Biochemist: What is the target, and where does the binder sit on it? These are the sequences.

Target: MPQYLIHFNQQWVGDHDEAWFASRVAPSVAVMREMQEHGVLVYAGGLVEELEEAASADARSGEVVVTDGPFTQTQEWLGGLTIIDVPDDESARRWAGKVAEGCGWPQEVRRFTSGSMQELVGGESTGSSG

Starting nanobody: ELQLVESGGGLVQAGGSLTVSCAASGFTSNVLLAGWSRQAPGKERELVAGILFGIIRFYADTVKGRFTISRDNAKNTLYLQMNSLKPEDTAMYYCARQVVDTDSSGDLVLYWGQGTQVTVSG

Computed backbone of the complex, before any changes:
Amino acid sequence: MPQYLIHFNQQWVGDHDEAWFASRVAPSVAVMREMQEHGVLVYAGGLVEELEEAASADARSGEVVVTDGPFTQTQEWLGGLTIIDVPDDESARRWAGKVAEGCGWPQEVRRFTSGSMQELVGGESTGSSG
Amino acid sequence: ELQLVESGGGLVQAGGSLTVSCAASGFTSNVLLAGWSRQAPGKERELVAGILFGIIRFYADTVKGRFTISRDNAKNTLYLQMNSLKPEDTAMYYCARQVVDTDSSGDLVLYWGQGTQVTVSG
């Protein structure tokens, strides 16, 4: 089945009080559990909020250069992601809607291209749901 | 069973700084909210800072810009750096974790530490 990236940028979370954030725990757990029960959840995780803690690597000069910080200074950056394994775009869009409803901030959903680098370099998949 | 132990409380002058720590023992997977609450005498416990889903930090308006929450995953330790302390910050500070019970129920469970006292004089 195709895989899809559901993601949000850190800036999409918005400003809320502490009670609001605490209230997002139960709905978010419910949508993640539903994904697991349907066997569609591949991975869910977040990134460190501070973009300056990233590192960048560039080898276009002919030598690898690793530099502290992001490659490009931006106003928005990736905050977290959910990878799902579902039959089609319609299914992926429904799950993205449920994730957005559960967490309380917008989500974007994009399909991975067919054929992964993992399939190209590894003969065996060790992936597990959850 | 998750167990939380706070430390680092004490007496500090107004305008001073203090870091409180919360060491966790037991399993730490499925931690959805890690945070600090405080309770002053005669007042209700209030959540003052938290990390939601391991990625989103938030603060009560009364502490924004003065307090910084952080964690060290290798040590299973949650920190609260408190700067520019005021007498109204005097309270018992409790570490909190909200986790999902991975048994058949999937219920949310809230764990608390025993607390560490912070007293701000002046």
């Amino acid at each position: 089945m195709p895989q899809y990236l559901i993601h949000f940028n850190q800036q999409w979370v918005g400003d809320h009080d502490e009670a609001w954030f605490a209230s997002r725990v139960a709905p978010s757990v419910a949508v993640m559990r539903e994904m697991q029960e349907h066997g569609v959840l591949v991975y869910a995780g977040g990134l460190v909020e501070e973009l300056e803690e990233a590192a960048s690597a560039d080898a276009r000069s002919g030598e690898v250069v690793v530099t502290d910080g992001p490659f490009t200074q931006t106003q928005e950056w990736l905050g977290g992601l959910t990878i799902i394994d579902v039959p089609d775009d319609e299914s992926a869009r429904r799950w993205a809607g449920k994730v957005a409803e559960g967490c309380g901030w917008p989500q974007e959903v994009r399909r991975f291209t067919s054929g992964s680098m993992q399939e190209l370099v590894g003969g065996e998949s060790t992936g597990s749901s959850g | 069973e998750l167990q939380l132990v706070e430390s680092g409380g004490g007496l500090v002058q107004a305008g001073g700084s203090l870091t409180v720590s919360c060491a966790a023992s037991g399993f730490t997977s499925n931690v959805l909210l890690a945070g600090w609450s405080r309770q002053a005498p005669g007042k209700e416990r209030e959540l003052v800072a938290g990390i939601l889903f391991g990625i989103i930090r938030f603060y009560a308006d009364t502490v924004k810009g003065r307090f910084t929450i952080s964690r060290d995953n290798a040590k299973n330790t949650l920190y609260l750096q408190m700067n520019s302390l005021k007498p109204e910050d005097t309270a018992m500070y409790y570490c909190a974790r909200q986790v999902v019970d991975t048994d058949s129920s999937g219920d949310l469970v809230l764990y608390w530490g025993q607390g560490t006292q912070v007293t701000v004089s002046g």

Structural biologist: The target is a bacterial YCII-related domain-containing protein. Its site includes a helical stretch bearing Glu18, Phe21, Val25 and Val29, along with Phe8 on a strand and Trp105 in a loop. Every structure and outcome here is a computed prediction, not an experimental measurement. Numbering runs sequentially along each chain, without an antibody scheme.

Biochemist: Call the best design so far the reference, beginning with the starting nanobody. What does Phe58→Val in its CDR2 do?

Structural biologist: It is predicted to impair binding severely. Phe58 rests against the target's Glu18 and Phe21, whereas the valine mutant cannot be placed on the target with confidence. A short, branched side chain probably cannot cover the surface that the ring does.

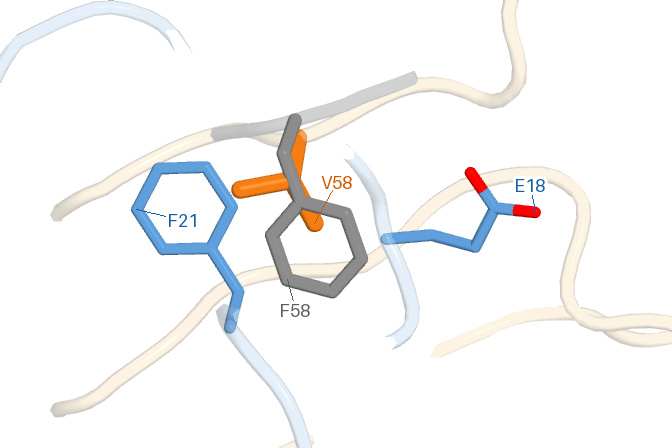
Phe58→Val overlaid on the reference pose, with the old side chain gray, the new one orange, and target residues Glu18 and Phe21 blue. In every panel, a dashed line is a polar contact in that particular model; a bond that most other predictions lack is treated as absent in the text.

Biochemist: What about Phe53→Ala, in the same loop?

Structural biologist: That mutant is expected to be a much weaker binder. Phe53 meets the target's Val25, Ser28 and Trp105, and with alanine no reliable arrangement emerges. Removing the ring presumably leaves a gap between the helix and the tryptophan.

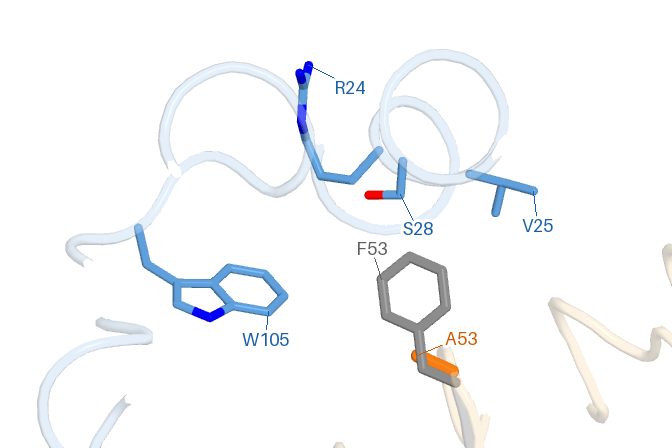
Phe53→Ala superimposed on the reference pose, with target residues Arg24, Val25, Ser28 and Trp105.

Biochemist: And Ile55→Arg, also in CDR2?

Structural biologist: The predicted effect is strongly negative. Ile55 lies against Phe8, Gly46 and Leu47 of the target, while the mutant's position is uncertain. A long, charged side chain may be hard to fit against this largely nonpolar patch.

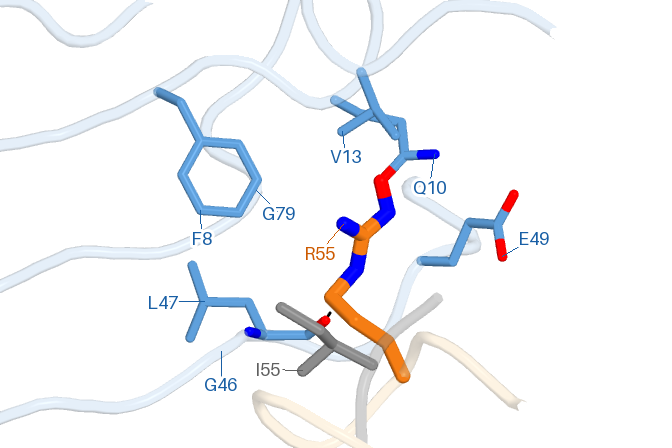
Ile55→Arg among target residues including Phe8, Gly46 and Leu47.

Biochemist: How does Leu108→Ile in CDR3 fare?

Structural biologist: It is predicted to improve binding, and this mutant becomes the reference. Leucine contacts the target's Val25 and Ala26; isoleucine keeps Val25 and exchanges Ala26 for Val29. The two side chains are alike in size and hydrophobicity, so branching nearer the backbone may simply match the helix surface better.

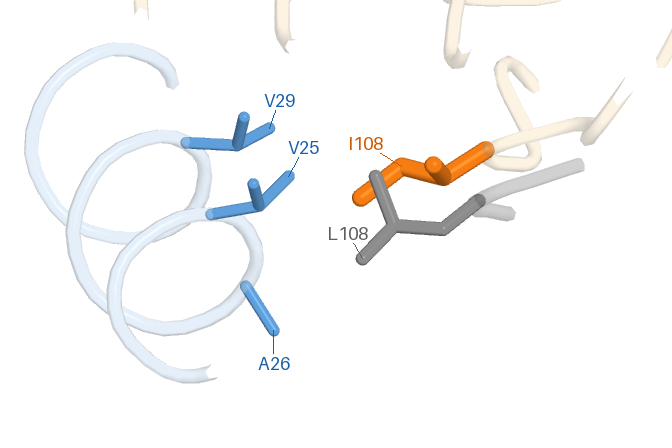
Leu108→Ile beside target residues Val25, Ala26 and Val29.

Biochemist: With Ile108 in place, what does Ile55→Ser do?

Structural biologist: The modelled interface improves. In the reference, Ile55 touches the target's Phe8 and Gly46, whereas serine sits against the target's Leu47. The binder's Phe53 also regains the contact with target Trp105 seen in the starting design. A small residue may let CDR2 settle more comfortably. The reference now carries both Ser55 and Ile108.

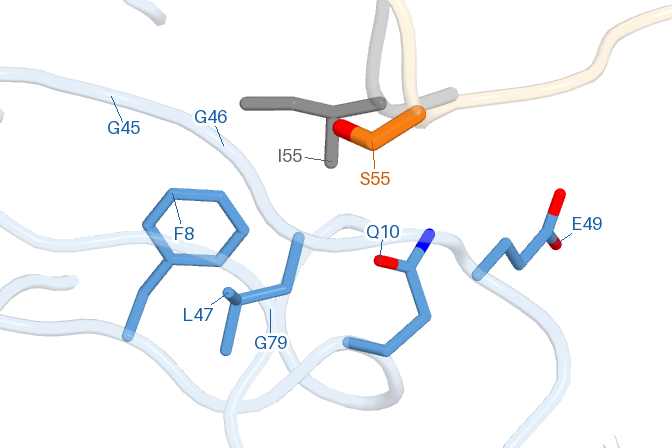
Ile55→Ser with nearby target residues, including Phe8, Gly46 and Leu47.

Biochemist: What happens with Val100→Ile in CDR3?

Structural biologist: The predicted effect is neutral, so valine stays. Val100 only grazes the target's Arg33, and isoleucine brushes both Val29 and Arg33. Such glancing contact seems too slight for an extra carbon to matter.

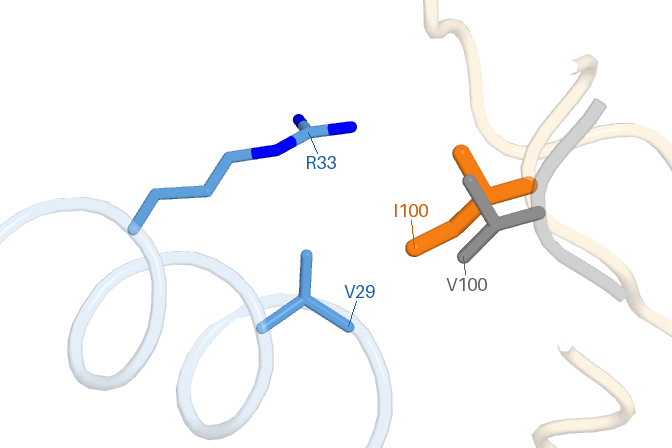
Val100→Ile near target residues Val29 and Arg33.

Biochemist: And Gln98→Glu, in that loop too?

Structural biologist: This mutant is expected to be a weaker binder. Both side chains lie against the target's Val25, so the contacts alone do not explain it. Glutamate has nearly the shape of glutamine, and the cost may come from holding a charge beside a nonpolar residue.

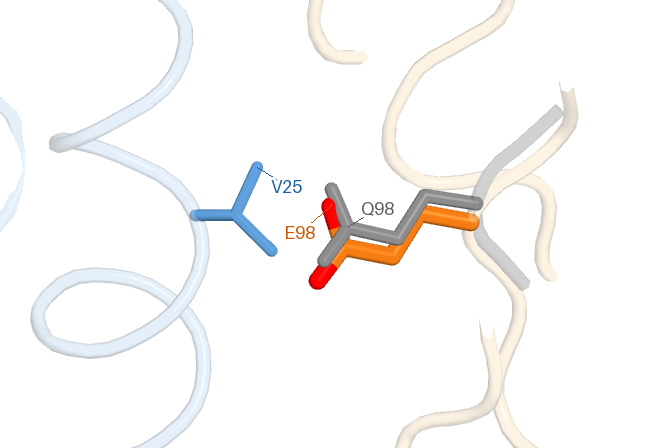
Gln98→Glu next to target residue Val25.

Biochemist: What does Asp103→Glu do, further along CDR3?

Structural biologist: Predicted binding is essentially unchanged, and the reference keeps aspartate. Neither residue makes a lasting contact with the target. That fits a position away from the interface, where a longer side chain of the same charge makes little difference.

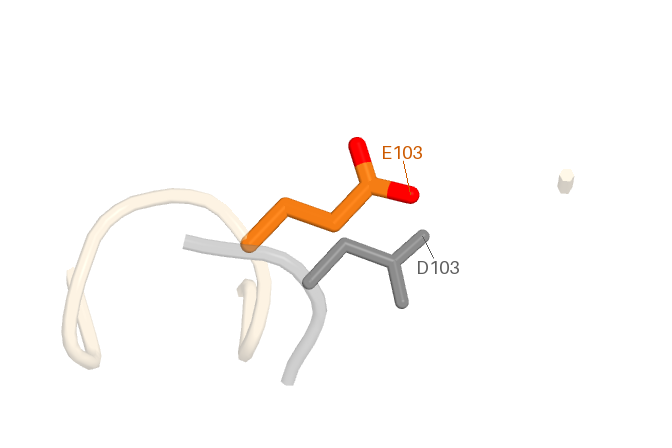
Asp103→Glu, with no target residue close enough to be drawn.

Biochemist: Back in CDR2, what about Ser55→Arg?

Structural biologist: The modelled interface deteriorates sharply. Ser55 touches the target's Leu47, but the arginine mutant has no dependable placement. Arginine fares badly whether it replaces isoleucine or serine. Since polar serine is accepted, the likely trouble is its length, its charge or both.

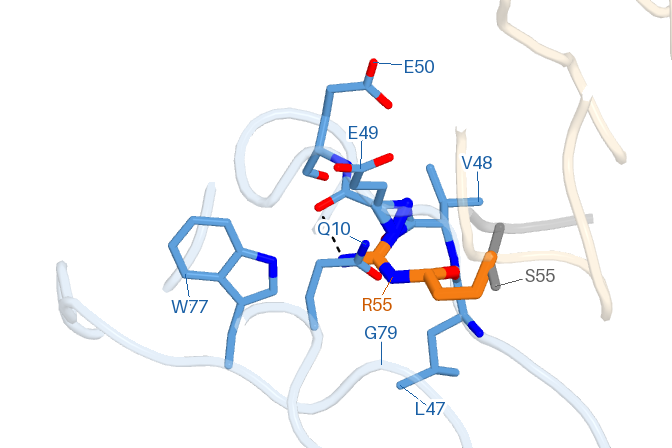
Ser55→Arg among target residues including Leu47, Glu49 and Glu50.

Biochemist: How about Leu33→Ala in CDR1?

Structural biologist: It is predicted to impair binding greatly. Leu33 rests on Ala22 of the target helix, and with alanine the complex is no longer predicted with confidence. That modest contact hardly accounts for so large an effect; leucine may also support the neighbouring binder loops.

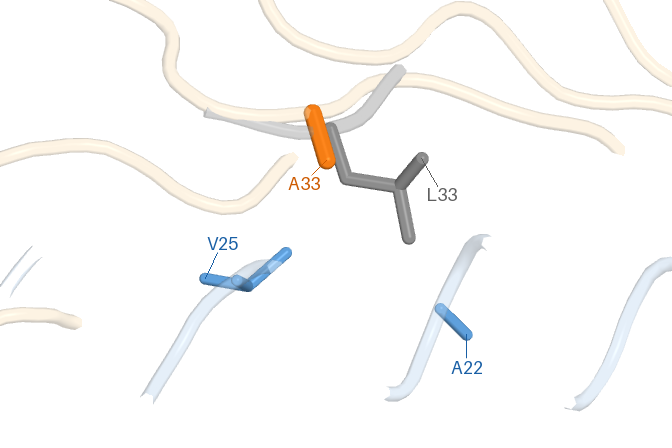
Leu33→Ala overlaid on the reference pose, with target residues Ala22 and Val25.

Biochemist: What does Phe58→Glu give?

Structural biologist: A far weaker binder is expected. The ring's partners on the target are Glu18 and Phe21, and the mutant finds no convincing position. Glutamate gives up the aromatic surface and would bring a negative charge near Glu18, either of which could hurt.

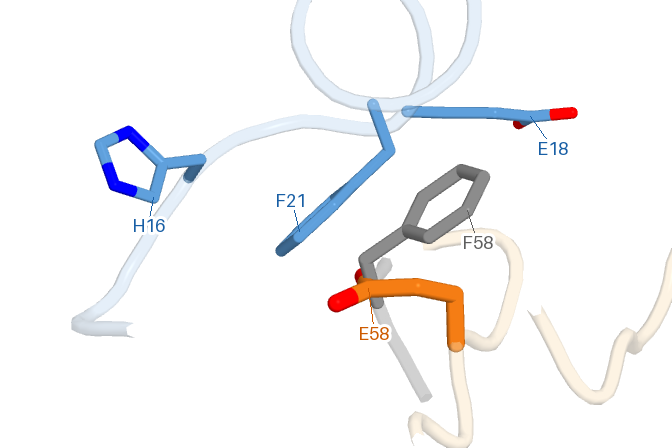
Phe58→Glu with target residues His16, Glu18 and Phe21.

Biochemist: And Leu52→Val in CDR2?

Structural biologist: The predicted effect is large and negative. Leu52 reaches the target's Phe21, Arg24 and Trp105, while the valine mutant cannot be placed reliably. Valine is still hydrophobic but is shorter and branches earlier, which suggests that reach and shape matter here.

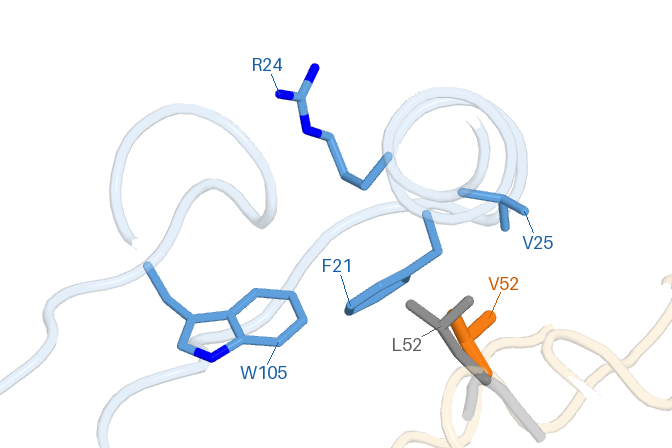
Leu52→Val beside target residues Phe21, Arg24, Val25 and Trp105.

Biochemist: What happens with Phe58→Leu?

Structural biologist: The modelled interface deteriorates badly. The reference's contacts with target Glu18 and Phe21 give way to an uncertain complex. Leucine is sizeable and nonpolar, so hydrophobicity alone appears insufficient. The flat ring may be what suits the target's Phe21.

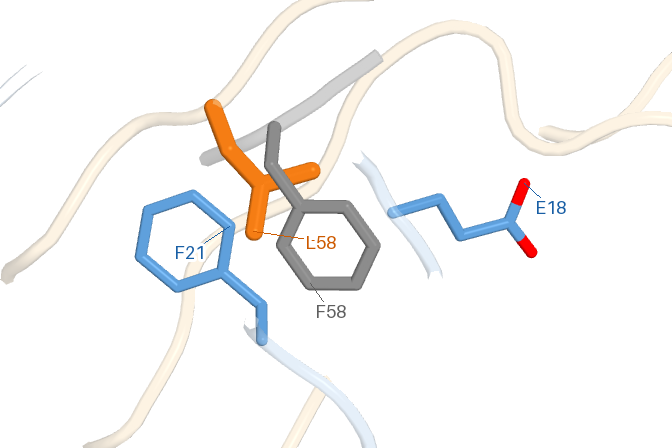
Phe58→Leu next to target residues Glu18 and Phe21.

Biochemist: How does Phe58→Val behave now that the reference has Ser55 and Ile108?

Structural biologist: It is again predicted to impair binding severely. Phe58 still lies against the target's Glu18 and Phe21, and valine again leaves the binder without a trustworthy placement. The two retained mutations evidently do not make up for the ring.

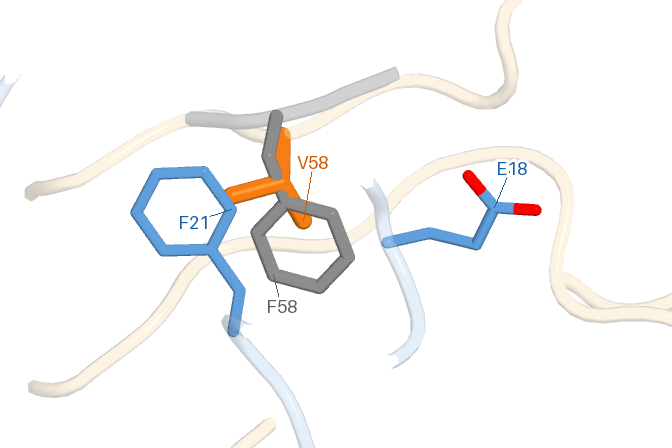
Phe58→Val superimposed on the reference pose, with target residues Glu18 and Phe21.

Biochemist: What about Ile56→Thr in CDR2?

Structural biologist: This mutant is expected to be a much weaker binder. Ile56 nestles among the target's Phe8, Val13, Phe21 and Trp105. Threonine keeps only Phe21 of these and adds a hydrogen bond to target Gln10. The binder's Phe53 and Ile108 also lose contact with target Val25. The hydrogen bond apparently cannot repay the lost hydrophobic packing, and the disturbance extends to CDR3.

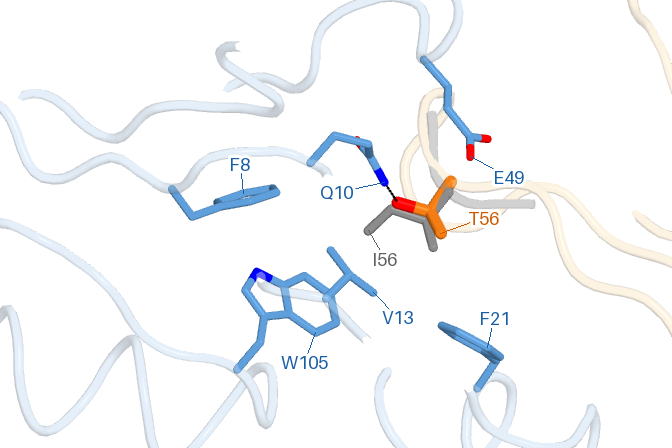
Ile56→Thr among target residues including Phe8, Gln10, Val13, Phe21 and Trp105.

Biochemist: And Ile56→Lys?

Structural biologist: The predicted effect is heavily negative. Isoleucine fills the target's cluster of Phe8, Val13, Phe21 and Trp105, whereas lysine yields no clear binding arrangement. Burying its charged tip among those side chains would probably be costly.

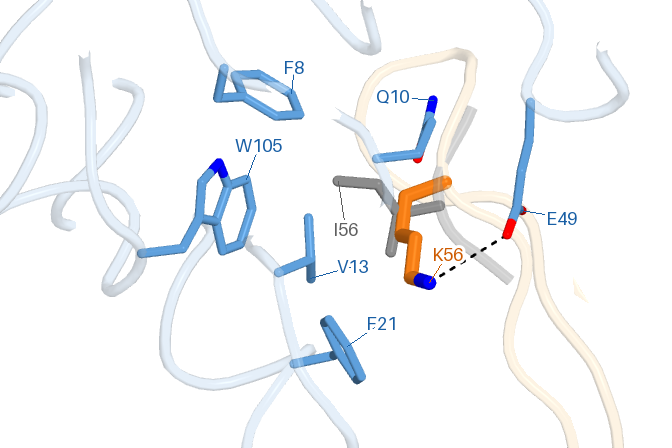
Ile56→Lys with surrounding target residues, including Phe8, Val13, Phe21 and Trp105.

Biochemist: What does Phe53→Arg do?

Structural biologist: The modelled interface deteriorates greatly. Phe53 spans the target's Val25, Ser28 and Trp105, and the mutant's placement is unreliable. Taken with the alanine mutant, this suggests that the position needs bulk that is also nonpolar.

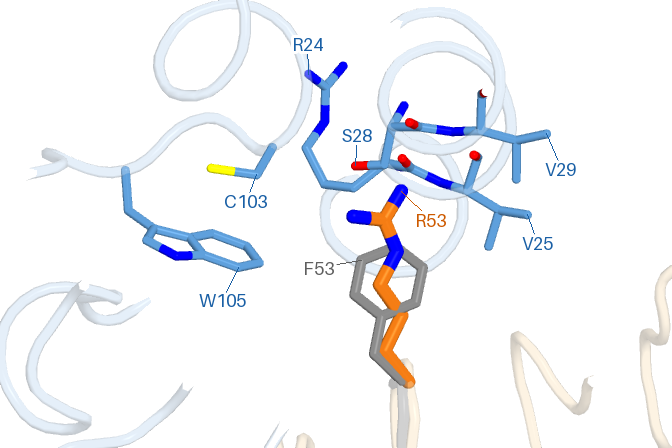
Phe53→Arg overlaid on the reference pose, with target residues including Val25, Ser28 and Trp105.

Biochemist: How does Ile108→Asp in CDR3 fare?

Structural biologist: It is predicted to impair binding, so isoleucine stays. Ile108 sits against the target's Val25 and Val29, while aspartate only skims Val25. The binder's Arg57 gains some packing against target Glu50, apparently too little to compensate. A short, charged side chain is probably a poor partner for the valines.

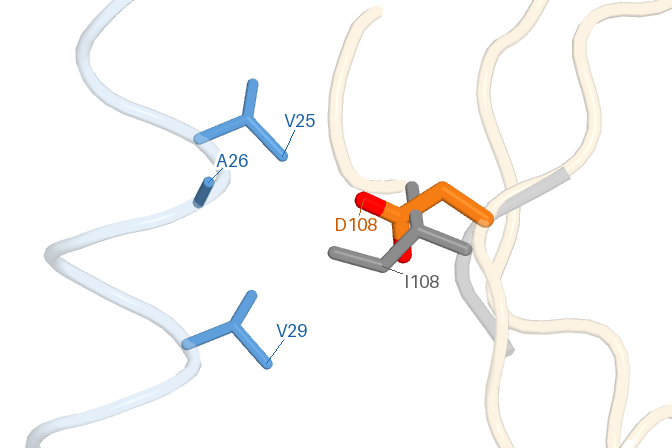
Ile108→Asp beside target residues Val25, Ala26 and Val29.

Biochemist: Which design comes out best overall?

Structural biologist: The one carrying Ile55→Ser and Leu108→Ile. It is expected to be a much stronger binder than the starting nanobody, although confidence in its predicted interface is only moderate.

Final nanobody: ELQLVESGGGLVQAGGSLTVSCAASGFTSNVLLAGWSRQAPGKERELVAGILFGSIRFYADTVKGRFTISRDNAKNTLYLQMNSLKPEDTAMYYCARQVVDTDSSGDIVLYWGQGTQVTVSG

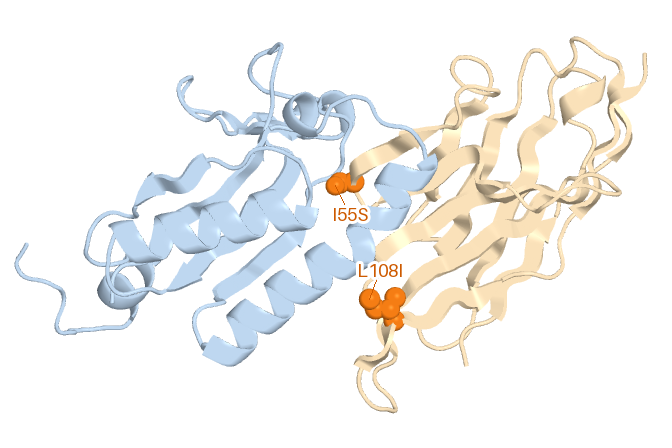
The whole final complex, with the target pale blue, the binder pale orange, and the side chains from Ile55→Ser and Leu108→Ile as orange spheres.

Biochemist: So what does this target want from a binder?

Structural biologist: The predictions favor a closely fitted hydrophobic face built mainly from CDR2. That means leucine's reach at binder position 52, a large nonpolar side chain such as phenylalanine at 53, isoleucine at 56 and an aromatic ring at 58. Together they cover the target's Phe21, Trp105 and their neighbours. At binder position 55, small serine is preferred to isoleucine, and arginine is strongly disfavored.

Along the target helix, the predictions favor keeping the binder's Leu33 against Ala22, neutral Gln98 against Val25, and Ile108 against Val25 and Val29. Binder positions 100 and 103 tolerate the conservative mutations tried. The modelled complex also has polar links: the binder's Arg57 forms a salt bridge with target Glu50 and a backbone hydrogen bond with Glu49, and the binder's Gly106 forms a backbone hydrogen bond with target Arg33. No mutant tests their contribution.

The changes to avoid are shrinking the binder's hydrophobic side chains at 33, 52, 53 or 58, trading the packing at 56 for a hydrogen bond, and placing charges against the target's nonpolar surface.